A binder for this site on a methyltransferase domain containing protein from an uncultured Caudovirales phage faces a mixed chemical problem. Nonpolar side chains from helices and a strand lie beside backbone groups that can take hydrogen bonds, a proline-bearing loop and scattered charges. An 81-residue helical minibinder has to cover the greasy parts without leaving the polar ones stranded.

Target sequence: MTLREIIAKYDINGHEKDGGTDKDTFHSYIELYEQLLAPFVDKAITLVEIGIQYGGSMLLWQDYLPKAQFIFVDNVNCISPRILDHLDPSRTSLLFQDAYSEISANAVSRIADSGLPGGIDFIIDDGPHTLQSQIDFLRLYLPSLNKGGVALIEDVQDVQWFAHLEWEVKNAGSEFALEFAFERVDLRHVKGRYDDLVFVVKRL

Starting binder: GRRRRRDDRDEDEDEEKEEAQEINVLLNILIIKMIRKARENGDDEGAEELKKLWKAFWKGASGENEEIIERLEEELEKKDR

A model of the two together, with the target as the first chain:
């Protein structure tokens, strides 16, 4: 099932309680996500998403990745009851706390490590879209990324932020003796949106 | 007096917050394990009861949060003026 077919299946595009704003941004990113997720579709992995709002993206990942476990983090539980009805409790962990803290990063790592094979295989920062939160995301969560895993930051607000994010990846690599590759993905030409900028990190 | 460590009240609040977050982590881990264990043991009724409990728990918070969210949205609309 494609990501667009899942969006249609659950009617999670274009409404406030369906996360319509995120769905427009997400629609712009569909090909990127399908490319990045292709290696994981039939694997028992852990996917983490920070910033779930009303919950529509949870159903997107749940159906696209049938063998995955999920850890979803947001400050407040705003999940629509309709979304909750469709979630698989046996594969879903929910945390309602500030994701950009040592305590939360530790909580996510411990939950991920309770599954098999442990660690994080794919992690998405869809939070407040500030430079500091995106820097903190990389500092806090890259150490838990498995070899071959991917970290992705949505909606980088300015091209000049990429240099700061790249520096943080190099700092994490040096501090933890890990190897990362990174890529700037500029999709502003697709829909003309100033913030259709994505930062992708892969652990080698 | 002097610039010493934070007072005992601040430490107690930090400890209570850490304990609540620890319980939340364990709850997430335990519920998933309990559902899987019930399935492995052929206890389909027990697994379904746990899933219903999980959904009811988060819907209860979502129901209360729905009222809170409406009030927050109203306050935000007033302040955007």
């Amino acid at each position: 099932m494609t990501l667009r077919e899942i969006i249609a299946k659950y009617d999670i595009n274009g409404h406030e309680k369906d996360g319509g704003t995120d769905k427009d941004t997400f629609h712009s990113y569909i090909e990127l996500y399908e490319q990045l997720l292709a290696p994981f579709v039939d694997k028992a992995i852990t996917l983490v998403e920070i910033g779930i709002q009303y919950g529509g993206s949870m159903l997107l990942w749940q159906d696209y990745l049938p063998k995955a476990q999920f850890i979803f983090v947001d400050n407040v539980n705003c999940i629509s009851p309709r979304i909750l009805d469709h979630l698989d409790p046996s594969r879903t962990s929910l945390l309602f706390q500030d994701a950009y803290s040592e305590i939360s990063a530790n909580a996510v790592s411990r939950i991920a490590d309770s599954g098999l094979p442990g660690g994080i295989d794919f992690i998405i920062d869809d939070g407040p879209h500030t430079l500091q939160s995106q820097i903190d995301f990389l500092r806090l969560y890259l150490p838990s990324l498995n070899k071959g895993g991917v970290a992705l930051i949505e909606d980088v607000q300015d091209v000049q932020w990429f240099a700061h994010l790249e520096w943080e990846v190099k700092n994490a690599g040096s501090e933890f003796a890990l190897e990362f590759a990174f890529e700037r993905v500029d999709l502003r030409h697709v829909k003309g949106r100033y913030d259709d900028l994505v930062f992708v990190v892969k652990r080698l | 007096g002097r610039r010493r460590r934070r007072d005992d009240r601040d430490e107690d609040e930090d400890e209570e917050k850490e304990e609540a977050q620890e319980i939340n982590v364990l709850l997430n881990i335990l519920i998933i394990k309990m559902i899987r264990k019930a399935r492995e043991n052929g206890d389909d009724e027990g697994a379904e009861e746990l899933k219903k409990l999980w959904k009811a728990f988060w819907k209860g918070a979502s129901g209360e949060n729905e009222e809170i969210i409406e009030r927050l949205e109203e306050e935000l609309e007033k302040k955007d003026r």

All structures and outcomes here are computed estimates of interface quality, with no experiment behind them. Each step mutates the reference, meaning the best design so far, and its mutations are carried forward only if the result scores above it.

We begin with Q21F in the binder's first helix, where the glutamine only grazes target Q97 and I103. Predicted binding is essentially unchanged. The phenylalanine rests against both and also reaches target L95 and A107, so a broader contact does not by itself make a better design.

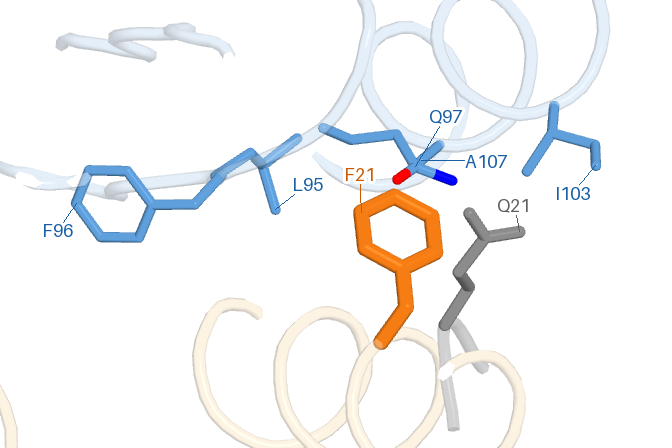
Q21F beside target L95, F96, Q97, I103 and A107, with the old side chain in gray, the new one in orange and target residues in blue. Only one of the repeated predictions is pictured each time, with dashes for its possible hydrogen bonds; the text counts only contacts that most of the models share.

The next step pairs Q21I with I32M, which replaces an isoleucine lying against target S90. The predicted effect is neutral. Binder I21 meets target Q97 and I103, M32 stays on S90, and binder N24 picks up target L95, all without evident benefit.

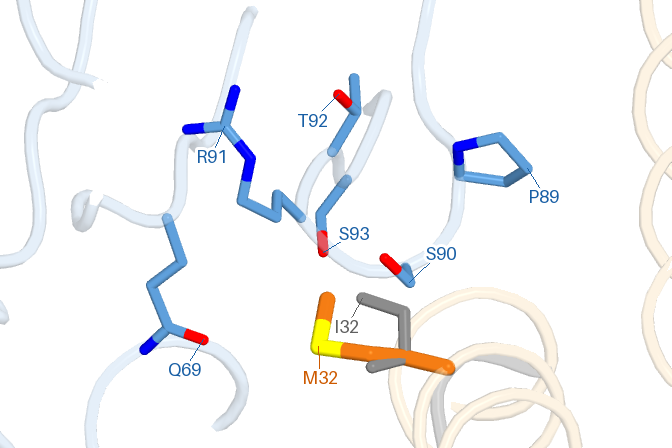
I32M with target Q69 and the stretch from P89 to S93.

Binder E22 forms a salt bridge with target R110, while V25, a turn along the helix, sits against target A107 and I111. Mutating them together, E22W and V25Y, is predicted to impair binding severely. The binder can no longer be placed reliably, so there are no new contacts to interpret. Losing the charge pair while forcing in two aromatic rings is a plausible cause.

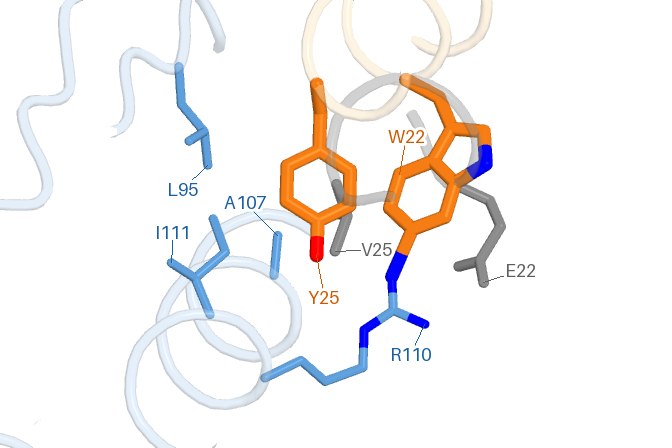
E22W and V25Y near target L95, A107, R110 and I111.

E22N and V25L put more modest substitutions at the same salt bridge and nonpolar contact. This design scores below the reference. N22 finds no stable partner, and L25 touches target R110 and I111 but leaves A107. Either the missing charge or the leucine's different shape could be responsible.

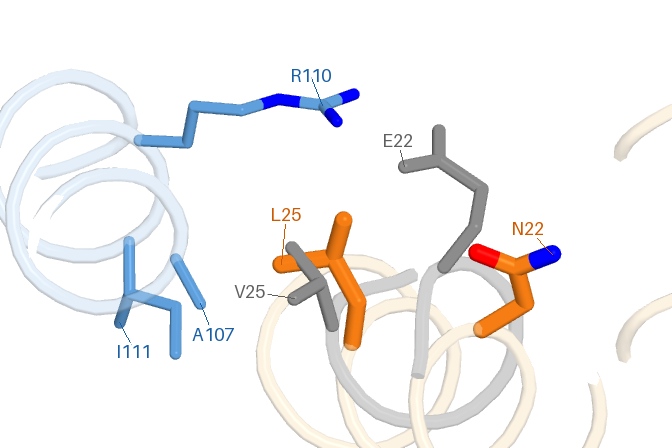
E22N and V25L facing target A107, R110 and I111.

In the second helix, W58R replaces a tryptophan that covers target L84, L94 and F96. The mutation is expected to reduce affinity. Arginine keeps both leucines and makes a backbone hydrogen bond with target N77, but loses F96. A slender, charged side chain is probably a poor substitute for a broad ring on this nonpolar patch.

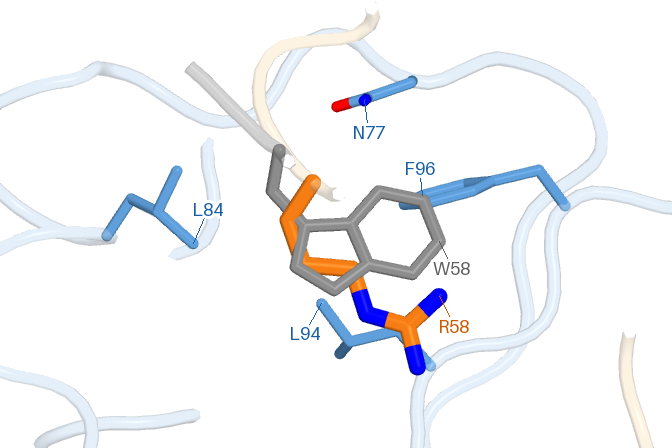
W58R among target N77, L84, L94 and F96.

W54A removes the neighboring tryptophan, which contacts target L84, L87, P89, T92 and L94. Predicted binding is improved, and this design replaces the starting binder as the reference. Alanine touches only P89, but binder W58 now gains target L87, P89 and T92 while giving up F96. The two rings may have been competing for room, with one able to settle better once the other is gone. A residue with extensive contacts can therefore still be dispensable.

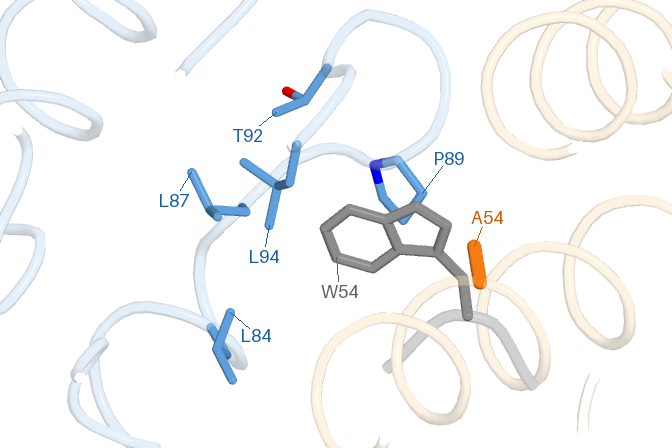
W54A with target L84, L87, P89, T92 and L94.

N28Q and I35V come next. Binder N28 lies against target S93 and hydrogen-bonds to the backbone of L94, and I35 rests on target P89 and S90. The predicted effect is negative. Q28 preserves both interactions, V35 keeps only S90, and binder A61 loses its contact with target F96. The longer amide might hold its hydrogen bond at the price of nudging the binder, although this step cannot separate the two mutations.

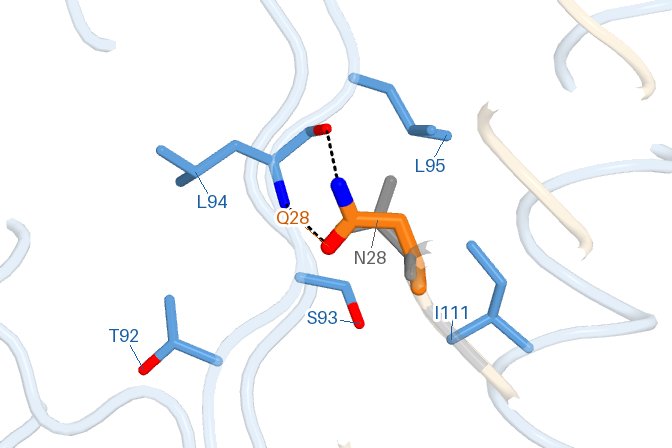
N28Q alongside target T92, S93, L94, L95 and I111.

K33R exchanges one positive residue for another at a position that just brushes target S114. The design scores about level with the reference. Arginine makes the same glancing contact, suggesting that its extra hydrogen-bond donors have little to engage.

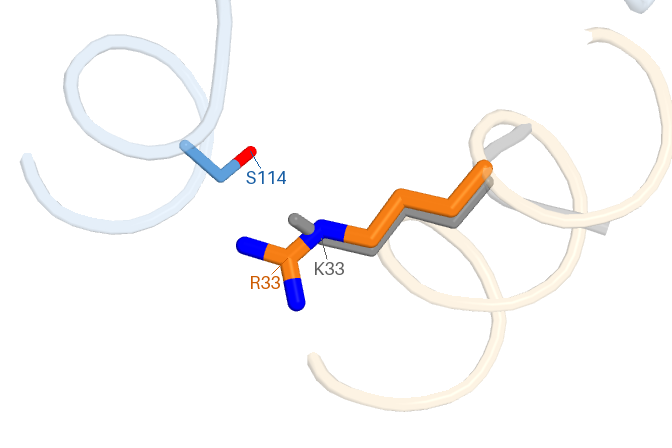
K33R near target S114.

K51Q removes the charge from a lysine that leans on target P89. Predicted binding is unchanged. Glutamine leans on the proline too, which makes sense for a contact that methylene groups can supply without a charge.

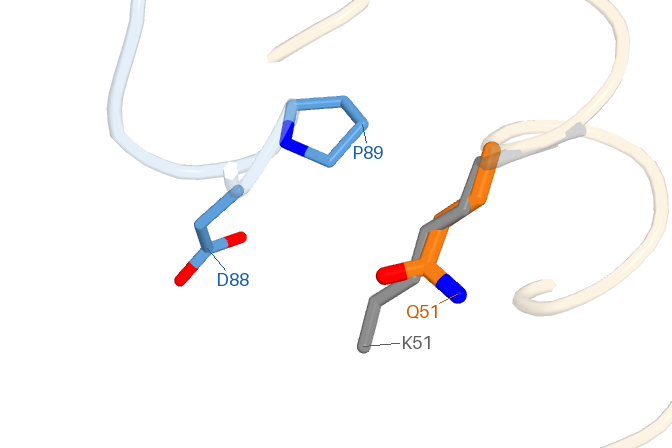
K51Q beside target D88 and P89.

Q21E alters a glutamine that now rests on target Q97, and it comes with E75I, at a third-helix position with no persistent target contact. The pair is expected to enhance affinity, and both join W54A in the reference. E21 still touches Q97 and I75 still has no partner on the target, so the contacts do not explain the gain. Longer-range electrostatics or an effect on the binder's own fold are possibilities.

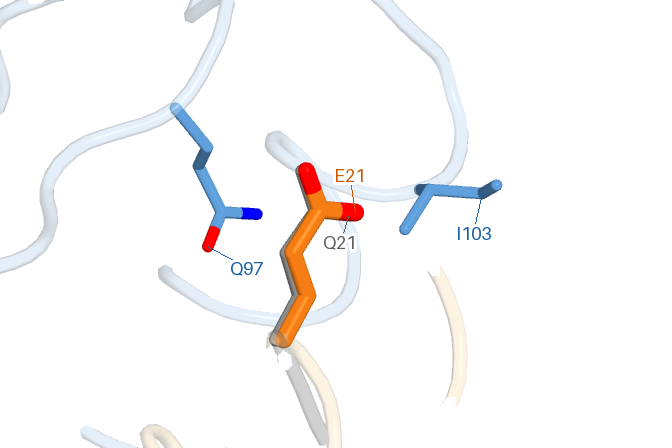
Q21E with target Q97 and I103.

I35V returns, shortening the isoleucine on target P89 and S90, this time with G60N in a binder loop position that makes no steady contact. The result scores above the reference, and both mutations are kept. V35 retains P89 and S90, while N60 remains unengaged. Binder R36 now contacts target S90 and hydrogen-bonds to its backbone, and R39 forms a salt bridge with target D88. In exchange, binder A54 and K55 leave P89, and K55 loses its hydrogen bond to the target D85 backbone. The first helix seems to sit better on the target loop, but since I35V also appeared in a losing pair, valine alone cannot be credited.

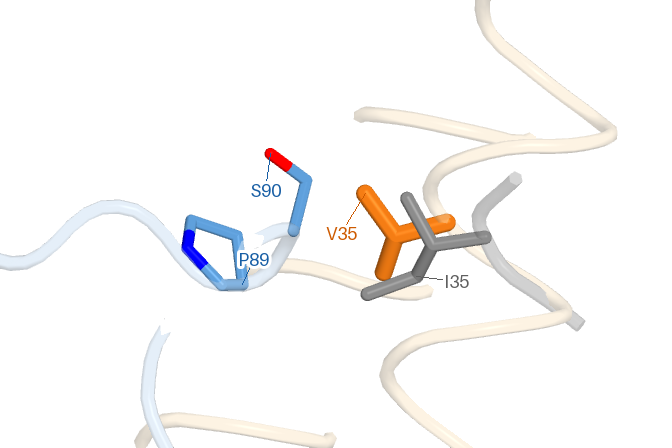
I35V against target P89 and S90.

K51G strips away the side chain that leans on target P89. Little change in affinity is expected. Glycine hardly reaches the proline, which, together with K51Q, implies that this contact contributes little.

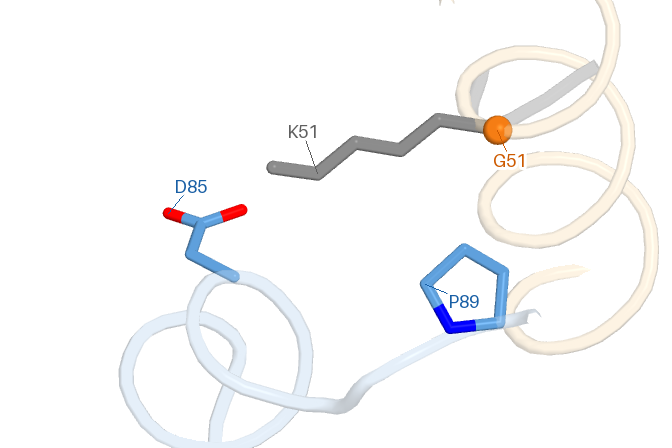
K51G near target D85 and P89.

E18R and R71E reverse two binder charges, neither in regular contact with the target. The predicted effect is neutral. R18 reaches target I103 and E71 stays unengaged. As with the nonpolar mutations at position 21, extra contact with I103 brings no clear reward.

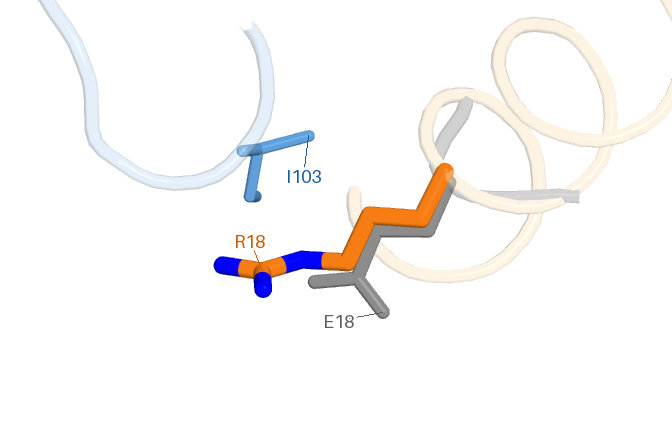
E18R beside target I103.

K59Y and A61P change the end of the second helix and the following loop, where K59 touches target L84 and A61 touches target N77 and F96. Predicted binding is sharply reduced. Tyrosine keeps L84 and adds target P81, whereas proline keeps F96 but loses N77. These small shifts hardly account for so large a drop. Proline may strain the loop by restricting its backbone, or the tyrosine may be too bulky.

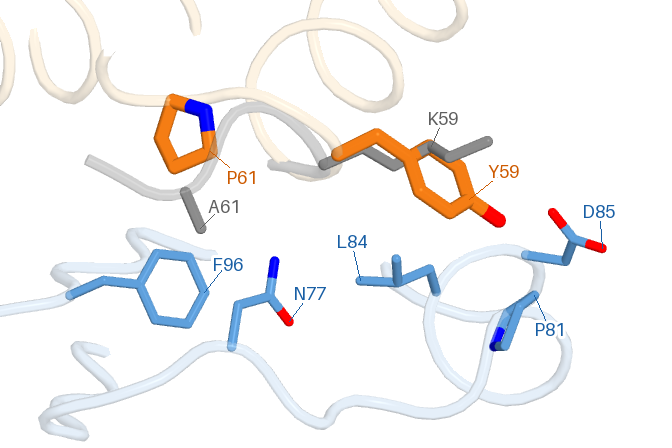
K59Y and A61P with target N77, P81, L84, D85 and F96.

V25E puts a charge on the position facing target A107 and I111, while W58F shrinks the ring spanning target L84, L87, P89, T92 and L94. The combination is predicted to impair binding. E25 keeps the valine's contacts and forms a salt bridge with target R110, but binder E22 loses its own, so one charge pair merely replaces another. F58 no longer reaches L84. Both the reduced coverage and a carboxylate beside nonpolar residues could be costly.

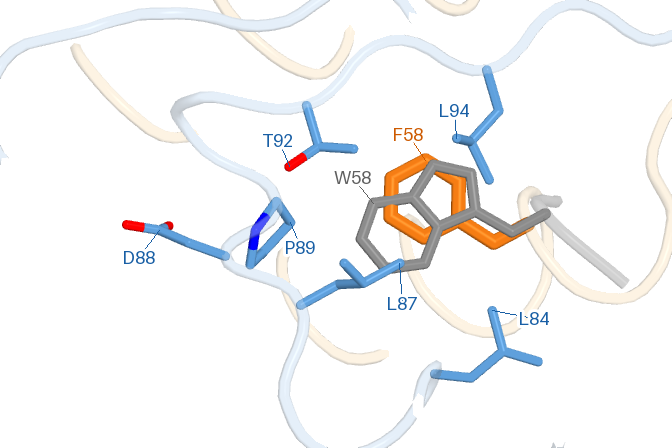
W58F among target L84, L87, D88, P89, T92 and L94.

E21D and K59R preserve the charges of residues touching target Q97 and L84, respectively. Predicted binding is about the same, and the reference stands. The shorter D21 only skims Q97, while R59 keeps L84 and adds a salt bridge with target D85. The effects may cancel, or both may simply be small.

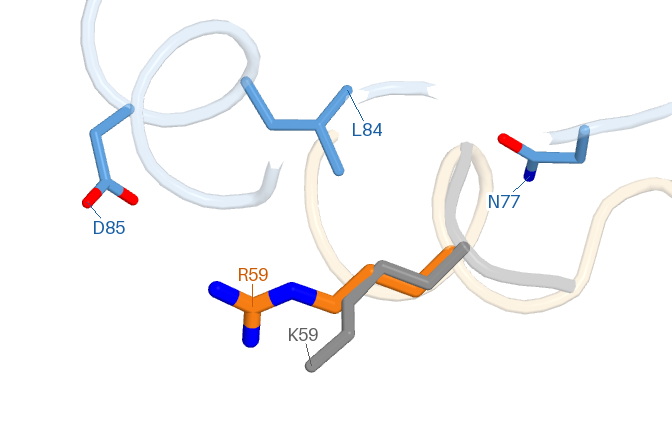
K59R with target N77, L84 and D85.

The best design overall carries Q21E, I35V, W54A, G60N and E75I. It scores far above the starting binder, and its interface is predicted with confidence.

Final binder: GRRRRRDDRDEDEDEEKEEAEEINVLLNILIIKMVRKARENGDDEGAEELKKLAKAFWKNASGENEEIIERLEEILEKKDR

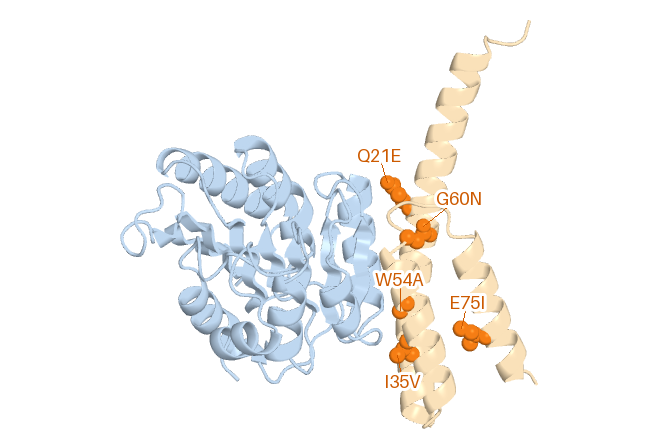
The final complex, with the target in pale blue, the binder in pale orange and side chains that differ from the start as orange spheres.

For this target, the predictions favor a single large aromatic anchor, binder W58, across target L84, L87, P89, T92 and L94, with a small residue at position 54 apparently leaving it room. Along the first helix, they favor an acidic E22 opposite target R110, a compact nonpolar V25 on target A107 and I111, and the short amide of N28 at the target L94 backbone, although these positions were only changed in pairs. Binder I29, I32 and V35 supply aliphatic packing, R36 and R39 provide polar contacts to the target loop at D88 and S90, and K55 pairs with target D85.

Binder positions 21, 33 and 51 tolerate the alternatives tried, and added contact near target I103 earns little. E21 with I75, and V35 with N60, are best retained as the pairs in which they arrived. The predictions disfavor arginine at 58, phenylalanine there combined with an acid at 25, and most strongly, large aromatics at 22 and 25 together or tyrosine at 59 combined with proline at 61.